Mutational analysis of a minibinder against an actinomycete lysozyme

The site on this lysozyme from Actinomycetes posed a mixed chemical problem. Formed largely by loops, it placed tyrosine rings, which offer packing surface, among acidic side chains and backbone groups, which need hydrogen-bond partners when buried. All structures and binding effects described here were computed, and none was tested experimentally.

Target sequence: MVNTLFADVSEYQVPVDDSYPYRVLSIRVCDGTYQDHNFARNYAWMRAALDSGRLTFGIVYTYVRPNWQANANTVQSMINANGGLHPRVALMLDVESGGNPAGDGSAWINDLYWNLAGYTGSPARIIGYGNVYDLNSMWRSKPAGLRLIIAAYGSNPPYPGKVAHQYTDGTGYGGGLPEGCPPFGRCDMNSADGLSPPQFAAACGIPASGALAAG

Starting binder, 72 residues: MTEAERVERARRFIEELFELYPARVDSGAVPRDSSASNMLSSALFFLSSGQTTPARVAFYLERGRRLLERLR

The two are predicted to dock like this:
């Protein structure tokens, strides 16, 4: 199968282990300054899986909060305390209206974006996430070229910059696609809509290395 | 009731939840729940599409009704 499927997980799931069957994984690092209790274990597994080739690509995501400087500091300090930013990891901004100020938050979301782009060394390694409503209301002015994972349950809407679709929360929206995976059971699941794991990684700023593939 | 009237009533219901749910989170009355906001966004997109079916309208109404019960 060519298509990429992968889970989003956080402290609300058991820590990931070798039963995880996909080539991509998304794990939460923090919610603003709130540190995800499973990050150290999940990121340790992710780094080892990337080094062994079990994973092609990893995503580390933060739920974004208006104090973007503290949010960015928390992301970076947690990653740095747990082995540093792996070269095959992209960062994702989880943009959602729940618990965030009403109205357009583009200014502070973009400040967070540019700070983290500096940390990764490339804005291509920052991706966004949200549902269509939130992305149109909270993030009205997005950085040029931003790639997005679109959360939409029961439909697969087009959206500028879309590279993947979070198609279910594990409660039955999959339409034949999985509602979860080991070790988690039911969980948020994503499809890259026909992109293979290397194609999806490249779309998220983590291209395959031709030199490494030849070596 | 016509299918168009059914769709319009469903859309208004989902729009009301779009106002109620975030207000309840902002007041601290309920915790945030990405599944709720993502479902509401998806339902509104579907119900505004002009490409509805009775089965899918009923599906989103049931999910919305479950959310409303959690909100009060």
């Amino acid at each position: 199968m060519v298509n990429t499927l992968f889970a989003d997980v956080s402290e609300y799931q058991v820590p990931v282990d070798d039963s995880y069957p996909y080539r991509v994984l998304s794990i939460r690092v923090c919610d603003g300054t709130y540190q995800d209790h499973n990050f150290a274990r999940n990121y340790a597994w992710m780094r080892a899986a990337l080094d062994s080739g079990r994973l092609t690509f990893g995503i580390v995501y933060t739920y974004v909060r208006p104090n973007w400087q503290a949010n960015a500091n928390t992301v970076q300090s947690m990653i740095n305390a747990n082995g540093g930013l792996h070269p095959r990891v992209a960062l994702m901004l989880d943009v959602e209206s729940g618990g965030n100020p009403a109205g357009d938050g583009s200014a502070w979301i973009n400040d967070l974006y540019w700070n983290l782009a500096g940390y990764t060394g490339s804005p291509a390694r920052i991706i966004g996430y949200g549902n269509v409503y939130d992305l149109n209301s909270m993030w009205r002015s997005k950085p040029a070229g931003l790639r997005l994972i679109i959360a939409a349950y029961g439909s697969n809407p087009p959206y500028p910059g879309k590279v993947a679709h979070q198609y279910t929360d594990g409660t039955g929206y999959g339409g034949g696609l999985p509602e979860g995976c080991p070790p988690f059971g039911r969980c948020d699941m994503n499809s890259a809509d026909g992109l293979s794991p290397p194609q999806f990684a490249a779309a998220c700023g983590i291209p395959a290395s031709g030199a490494l593939a030849a070596g | 009731m016509t299918e168009a009237e059914r769709v319009e009533r469903a859309r208004r219901f989902i729009e009301e939840l779009f106002e109620l749910y975030p207000a309840r989170v902002d007041s601290g009355a309920v915790p945030r729940d990405s599944s709720a906001s993502n479902m509401l966004s998806s339902a509104l997109f579907f119900l505004s599409s002009g490409q509805t079916t009775p089965a899918r309208v009923a599906f989103y109404l049931e999910r919305g009704r479950r959310l409303l019960e959690r909100l009060r």

In the starting model, binder helix 2 supplied S34, S35, N38, S41 and S42, which formed hydrogen bonds across the site. Helix 1 and the following loop met target Y133 and G98, while helix 3 lay against target Y153, G154 and Y173. Each design was made from, and compared with, the best one so far, termed the working design.

(1) The S42H mutant looked like a large step backward in the prediction. Binder S42, in helix 2, had packed against target A152 and Y153 and hydrogen-bonded to the Y153 backbone. With histidine, the binder could not be placed reliably, suggesting that a ring did not fit so near the target's main chain.

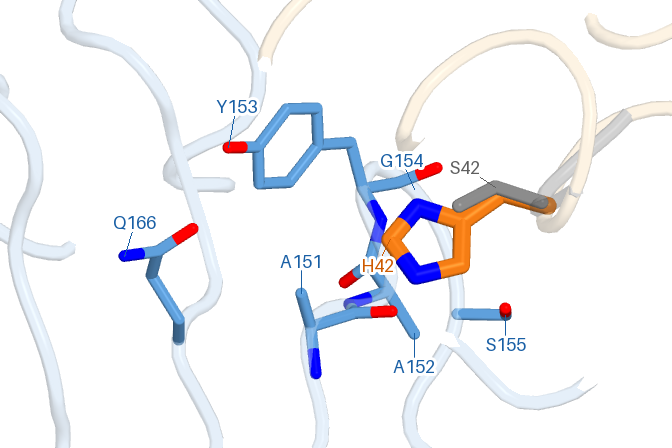
S42H overlaid on the earlier pose, with the old side chain in gray, the new one in orange and target residues, including A152 and Y153, in blue. Only one of the repeated predictions is pictured each time, with dashes for its possible hydrogen bonds; the text goes by what most predictions agree on, which may be fewer bonds.

(2) Relative to the working design, S42N greatly weakened the predicted association. No dependable binding geometry emerged. Asparagine can form hydrogen bonds as serine does but is larger, so polarity alone appeared insufficient beside target A152 and Y153.

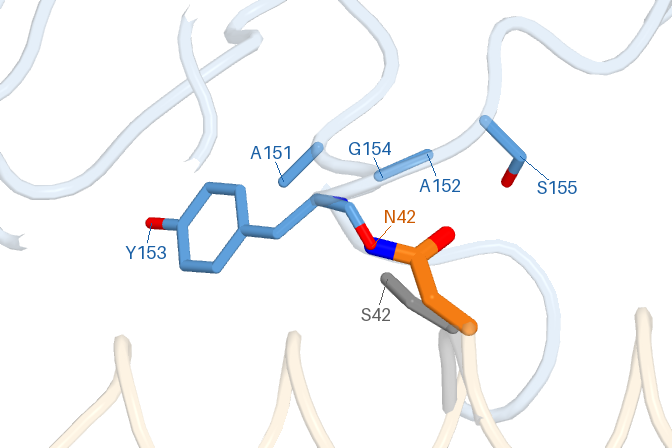
S42N overlaid on the earlier pose, near target A152, Y153 and G154.

(3) With the working design as the baseline, S37G with F59Y sharply lowered predicted affinity. Binder S37 had only grazed target E96, N131 and D134, while F59, in helix 3, had rested on target Y173. The mutant's placement was uncertain. Glycine may have destabilized helix 2, or the added hydroxyl may have been poorly accommodated, but the effects were not separated.

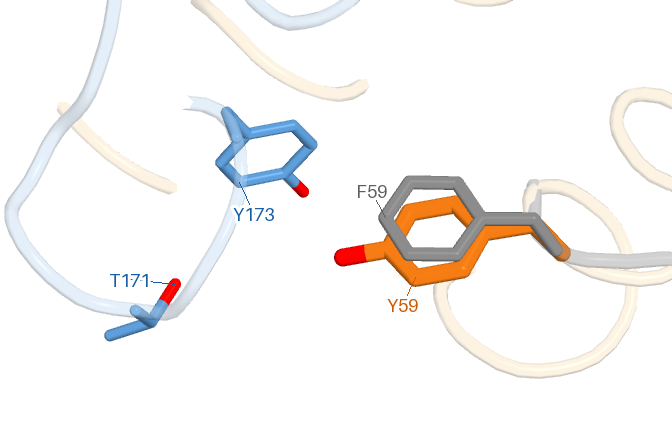
F59Y superimposed on the earlier pose, beside target T171 and Y173.

(4) As a variant of the working design, S37L with S41L was predicted to be a far weaker binder. Binder S41 had hydrogen-bonded to target N131 and the backbone of V132 and Y133, with binder S37 one helical turn away. No reliable complex was obtained, plausibly because the leucines brought bulk to a polar surface without satisfying it.

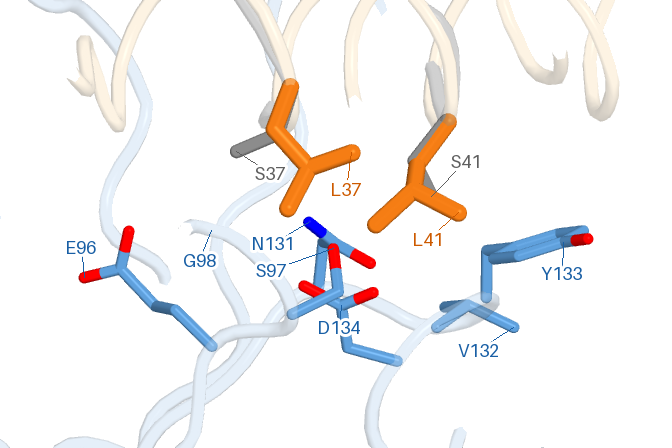
S37L and S41L overlaid on the earlier pose, near target E96, N131, V132, Y133 and D134.

(5) The P22R mutant looked like an improvement in the model. Binder P22, in helix 1, had made no persistent contact, and arginine only brushed target S97 and Y133. Such light contact hardly explained the gain, which may have come from removing a proline, a residue that lacks the amide hydrogen used in helical bonding. P22R was carried forward.

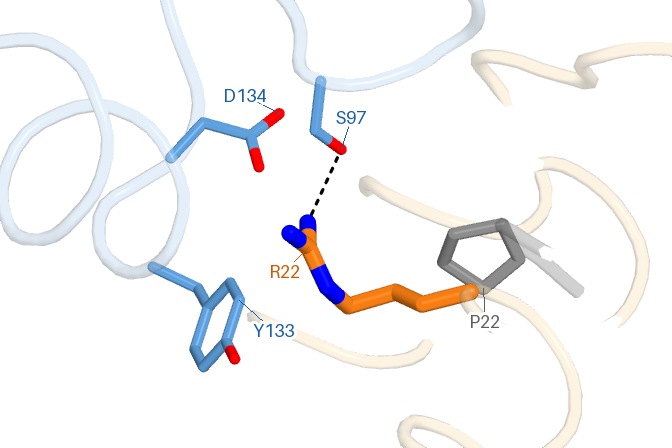
P22R beside target S97, Y133 and D134.

(6) Relative to the working design, S35F with S42W severely weakened the computed association. Binder S35 had packed against and hydrogen-bonded to target D169, and binder S42 had bonded to the target Y153 backbone. The mutant had no well-defined placement. Both mutations exchanged a small hydroxyl-bearing group for a large aromatic one, and either could have held helix 2 off the surface.

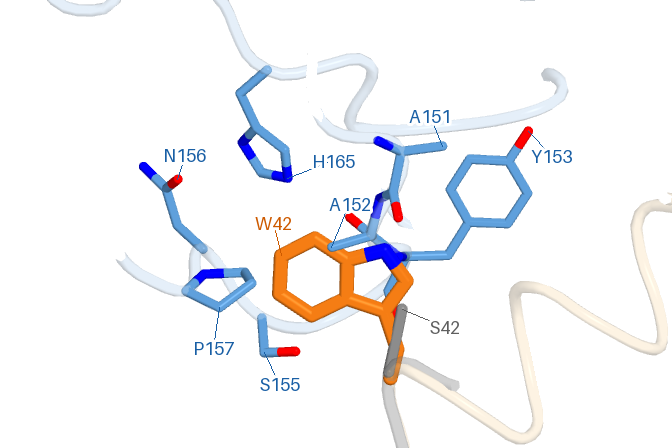
S42W superimposed on the earlier pose, near target A152, Y153, S155 and P157.

(7) With the working design as the baseline, S35A left predicted affinity about the same. Alanine still packed against target D169 but lost the hydrogen bond. That bond therefore seemed to contribute little, or its loss was offset by alanine's preference for helices. The working design kept S35.

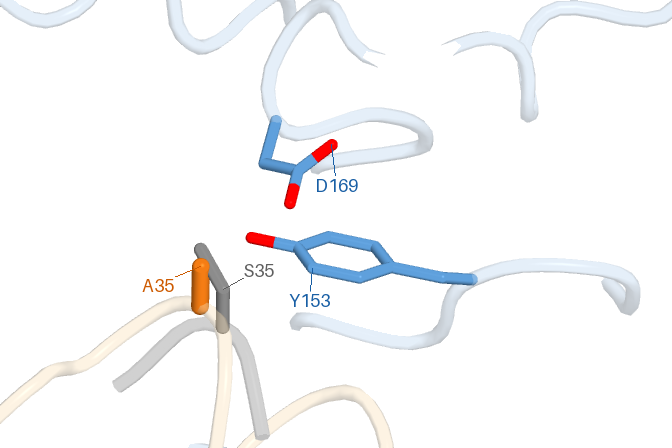
S35A beside target Y153 and D169.

(8) The variant carrying S41W and F59L was predicted to be a much weaker binder than the working design. Binder S41 had fitted against target N131 and bonded to the V132 and Y133 backbone, and binder F59 had covered target Y173. Modelling gave no trustworthy arrangement. Crowding by tryptophan was plausible, as with leucine in design 4, although loss of the ring at position 59 could also have contributed.

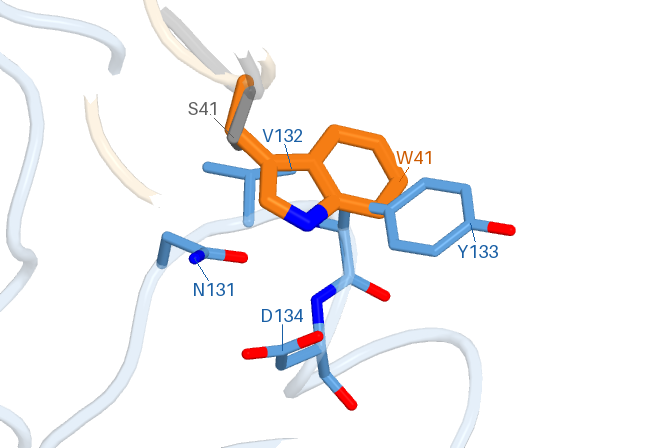
S41W overlaid on the earlier pose, near target N131, V132, Y133 and D134.

(9) The mutant combining R32F and L47F looked like a step forward in predicted binding. Binder R32, in the loop before helix 2, had packed against target Y63 and G98 and formed a salt bridge with target D31, but lay close to the like charges of target R28 and R65. Phenylalanine packed against target E96 and G98, so relief of repulsion may have outweighed the lost bridge. Binder R22 also gained hydrogen bonding to target Y133, and binder Y60 to target S155. Position 47 made no lasting contact before or after, although an indirect contribution was not excluded. Both mutations were retained.

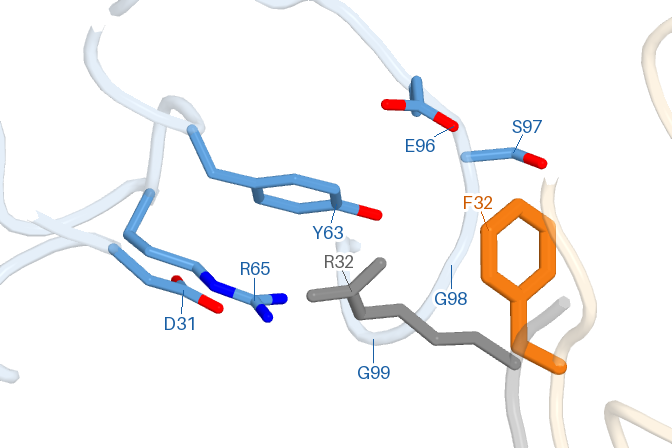
R32F among target D31, Y63, R65, E96 and G98.

(10) Relative to the working design, F32N with S42Y greatly weakened the modelled association. The mutations removed the ring lying on target E96 and G98 and introduced one beside target A152 and Y153, and the binder's position became uncertain. This agreed with crowding at binder position 42, though the share due to F32N was unknown.

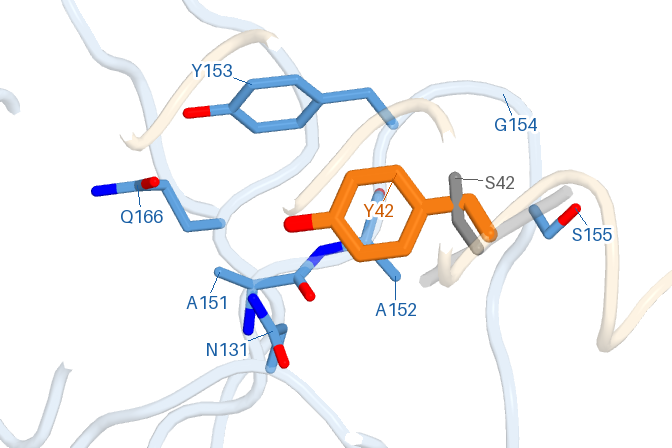
S42Y superimposed on the earlier pose, near target A151, A152, Y153 and Q166.

(11) Against the working design, R22W with Y60F lowered predicted affinity. Binder R22 had packed against and hydrogen-bonded to target Y133, whereas tryptophan lay on target S97 and G98. Binder Y60, in helix 3, had bonded to the target backbone from Y153 to S155 and to the S155 side chain. Phenylalanine, lacking the hydroxyl, kept only the packing against G154. Either loss of polar contact could have accounted for the decline.

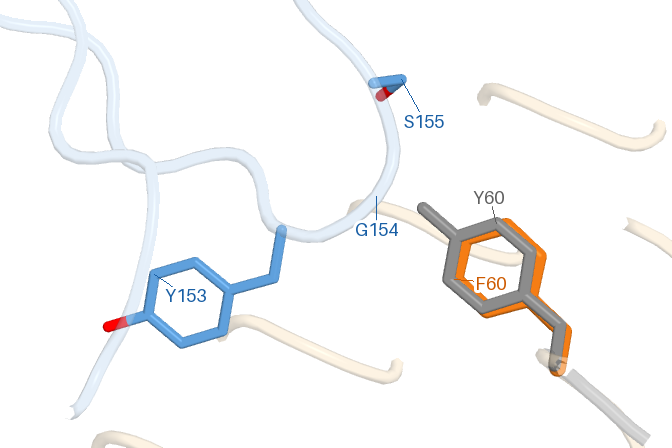
Y60F beside target Y153, G154 and S155.

(12) As a variant of the working design, S35Y was expected to bind far more weakly. Serine had sat against target D169, and with tyrosine no convincing complex was found. Because alanine had been tolerated here, excess size was a likelier cause than loss of serine's hydrogen bond.

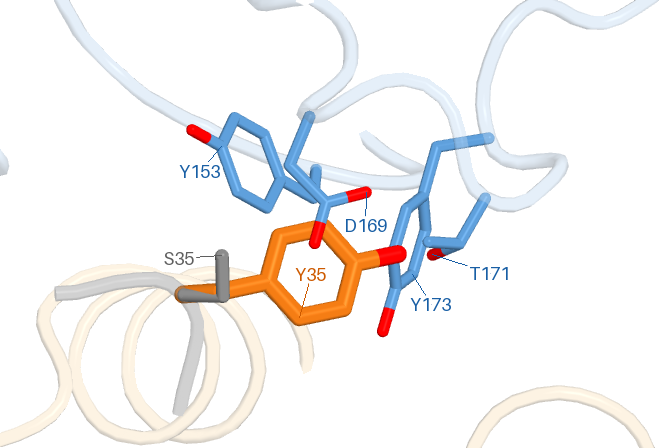
S35Y overlaid on the earlier pose, near target Y153, D169, T171 and Y173.

(13) The F46Q mutant looked like a major setback in the prediction. Binder F46, in helix 2, had only skimmed target S155. Glutamine packed against that residue, while binder Y60 lost its hydrogen bond to the S155 side chain. These modest changes did not explain so large an effect, and phenylalanine may instead have supported the binder's own fold.

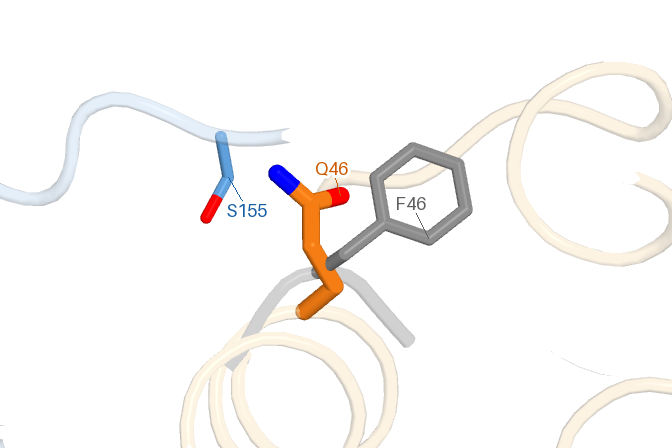
F46Q beside target S155.

(14) Relative to the working design, S42G with F45S strengthened the predicted association. At binder position 42, serine's contacts with target A152 and Y153 gave way to a hydrogen bond between the glycine backbone and target S155. Binder F45 had spanned target S155, P157 and P158, whereas serine touched only P157. Binder N38 gained a backbone-to-backbone hydrogen bond with target Y153, suggesting that smaller residues let helix 2 approach more closely. Binder Y60 again lost its bond to the target S155 side chain, which therefore seemed dispensable. Neither mutation was tested alone, and both were carried forward.

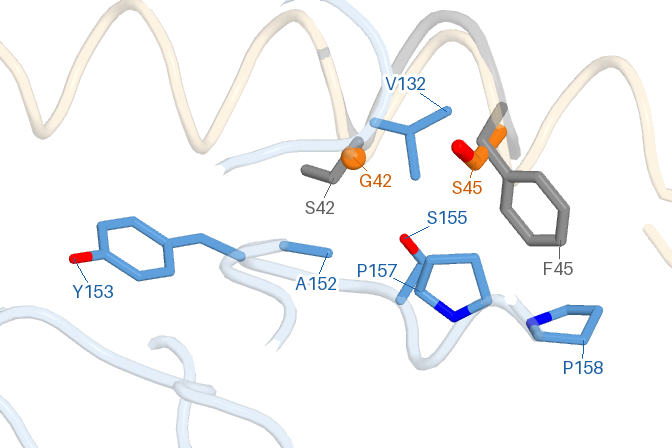
S42G and F45S near target A152, Y153, S155, P157 and P158.

(15) With the working design as the baseline, F18Y with S45A reduced computed affinity. Binder position 18, in helix 1, still packed against target Y133, and position 45 against target P157. Elsewhere, binder R22 lost its hydrogen bond to target Y133, and binder S41 its bonds to the target V132 and Y133 backbone. New bonds from binder Y60 and the F46 backbone to target S155 apparently did not compensate. Either mutation might have shifted the binder.

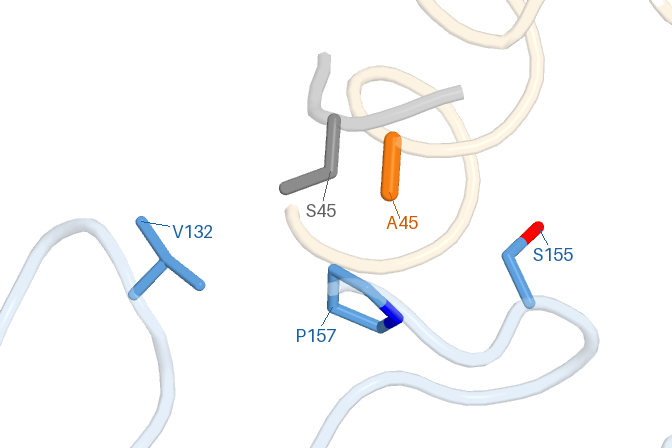
S45A near target V132, S155 and P157.

(16) The variant carrying M39I and R56T was predicted to be a weaker binder than the working design. Binder M39, in helix 2, had packed against target Y173, and isoleucine added contact with target Y153. Position 56, in helix 3, remained in marginal contact with target G154. Binder N38 lost its hydrogen bond to target Y129, binder S35 lost its packing against target D169, and binder R22 switched its bond from target Y133 to S97. The β-branched replacements may have disturbed the seating of the helices, outweighing new contacts from binder F59 and Y60 to target G154 and S155, respectively.

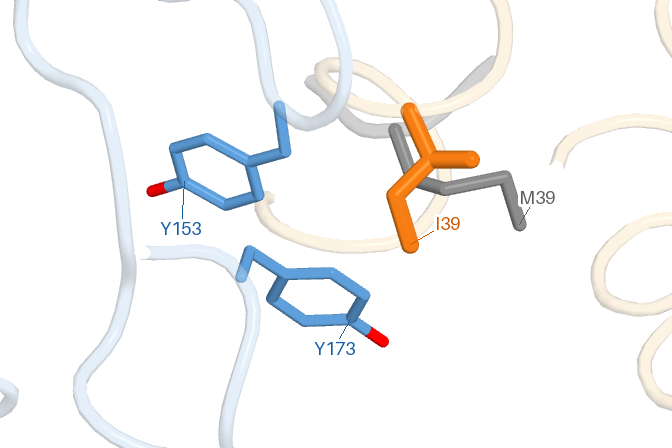
M39I beside target Y153 and Y173.

The best design overall was design 14, which carried P22R, R32F, S42G, F45S and L47F. It was predicted to bind far better than the starting design, and its interface was modelled with confidence.

Final sequence: MTEAERVERARRFIEELFELYRARVDSGAVPFDSSASNMLSGALSFFSSGQTTPARVAFYLERGRRLLERLR

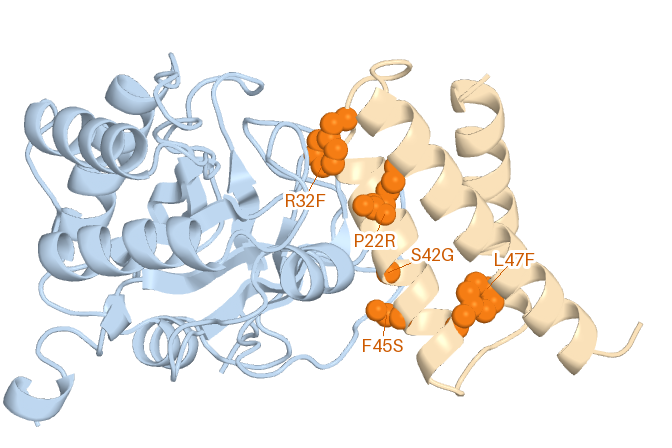
The final complex, with the target in pale blue, the binder in pale orange and the side chains that differ from the start as orange spheres.

Overall, the predictions favored a closely seated helix 2 with small side chains facing the target: serine or alanine at binder position 35, serine at 41, and glycine at 42 together with serine at 45. Polar residues on this helix supplied hydrogen bonds, from binder S34 to target E96, S37 to target N131, N38 to target Y129, N131 and Y153, and S41 to the target V132 and Y133 backbone. The importance of S34 and N38 was inferred from contacts alone.

Larger residues were favored on the flanks. Binder F18 and R22 met target Y133, an uncharged F32 lay on target E96 and G98, and binder M39, F59 and R63 gathered around target Y173, while the binder Y60 hydroxyl engaged the target backbone from Y153 to S155. The models argued most clearly against bulk at binder positions 35 and 42, proline at 22 and glutamine in place of F46. On the less direct evidence of paired mutations, they also disfavored bulk at 41, positive charge at 32 and removal of the Y60 hydroxyl.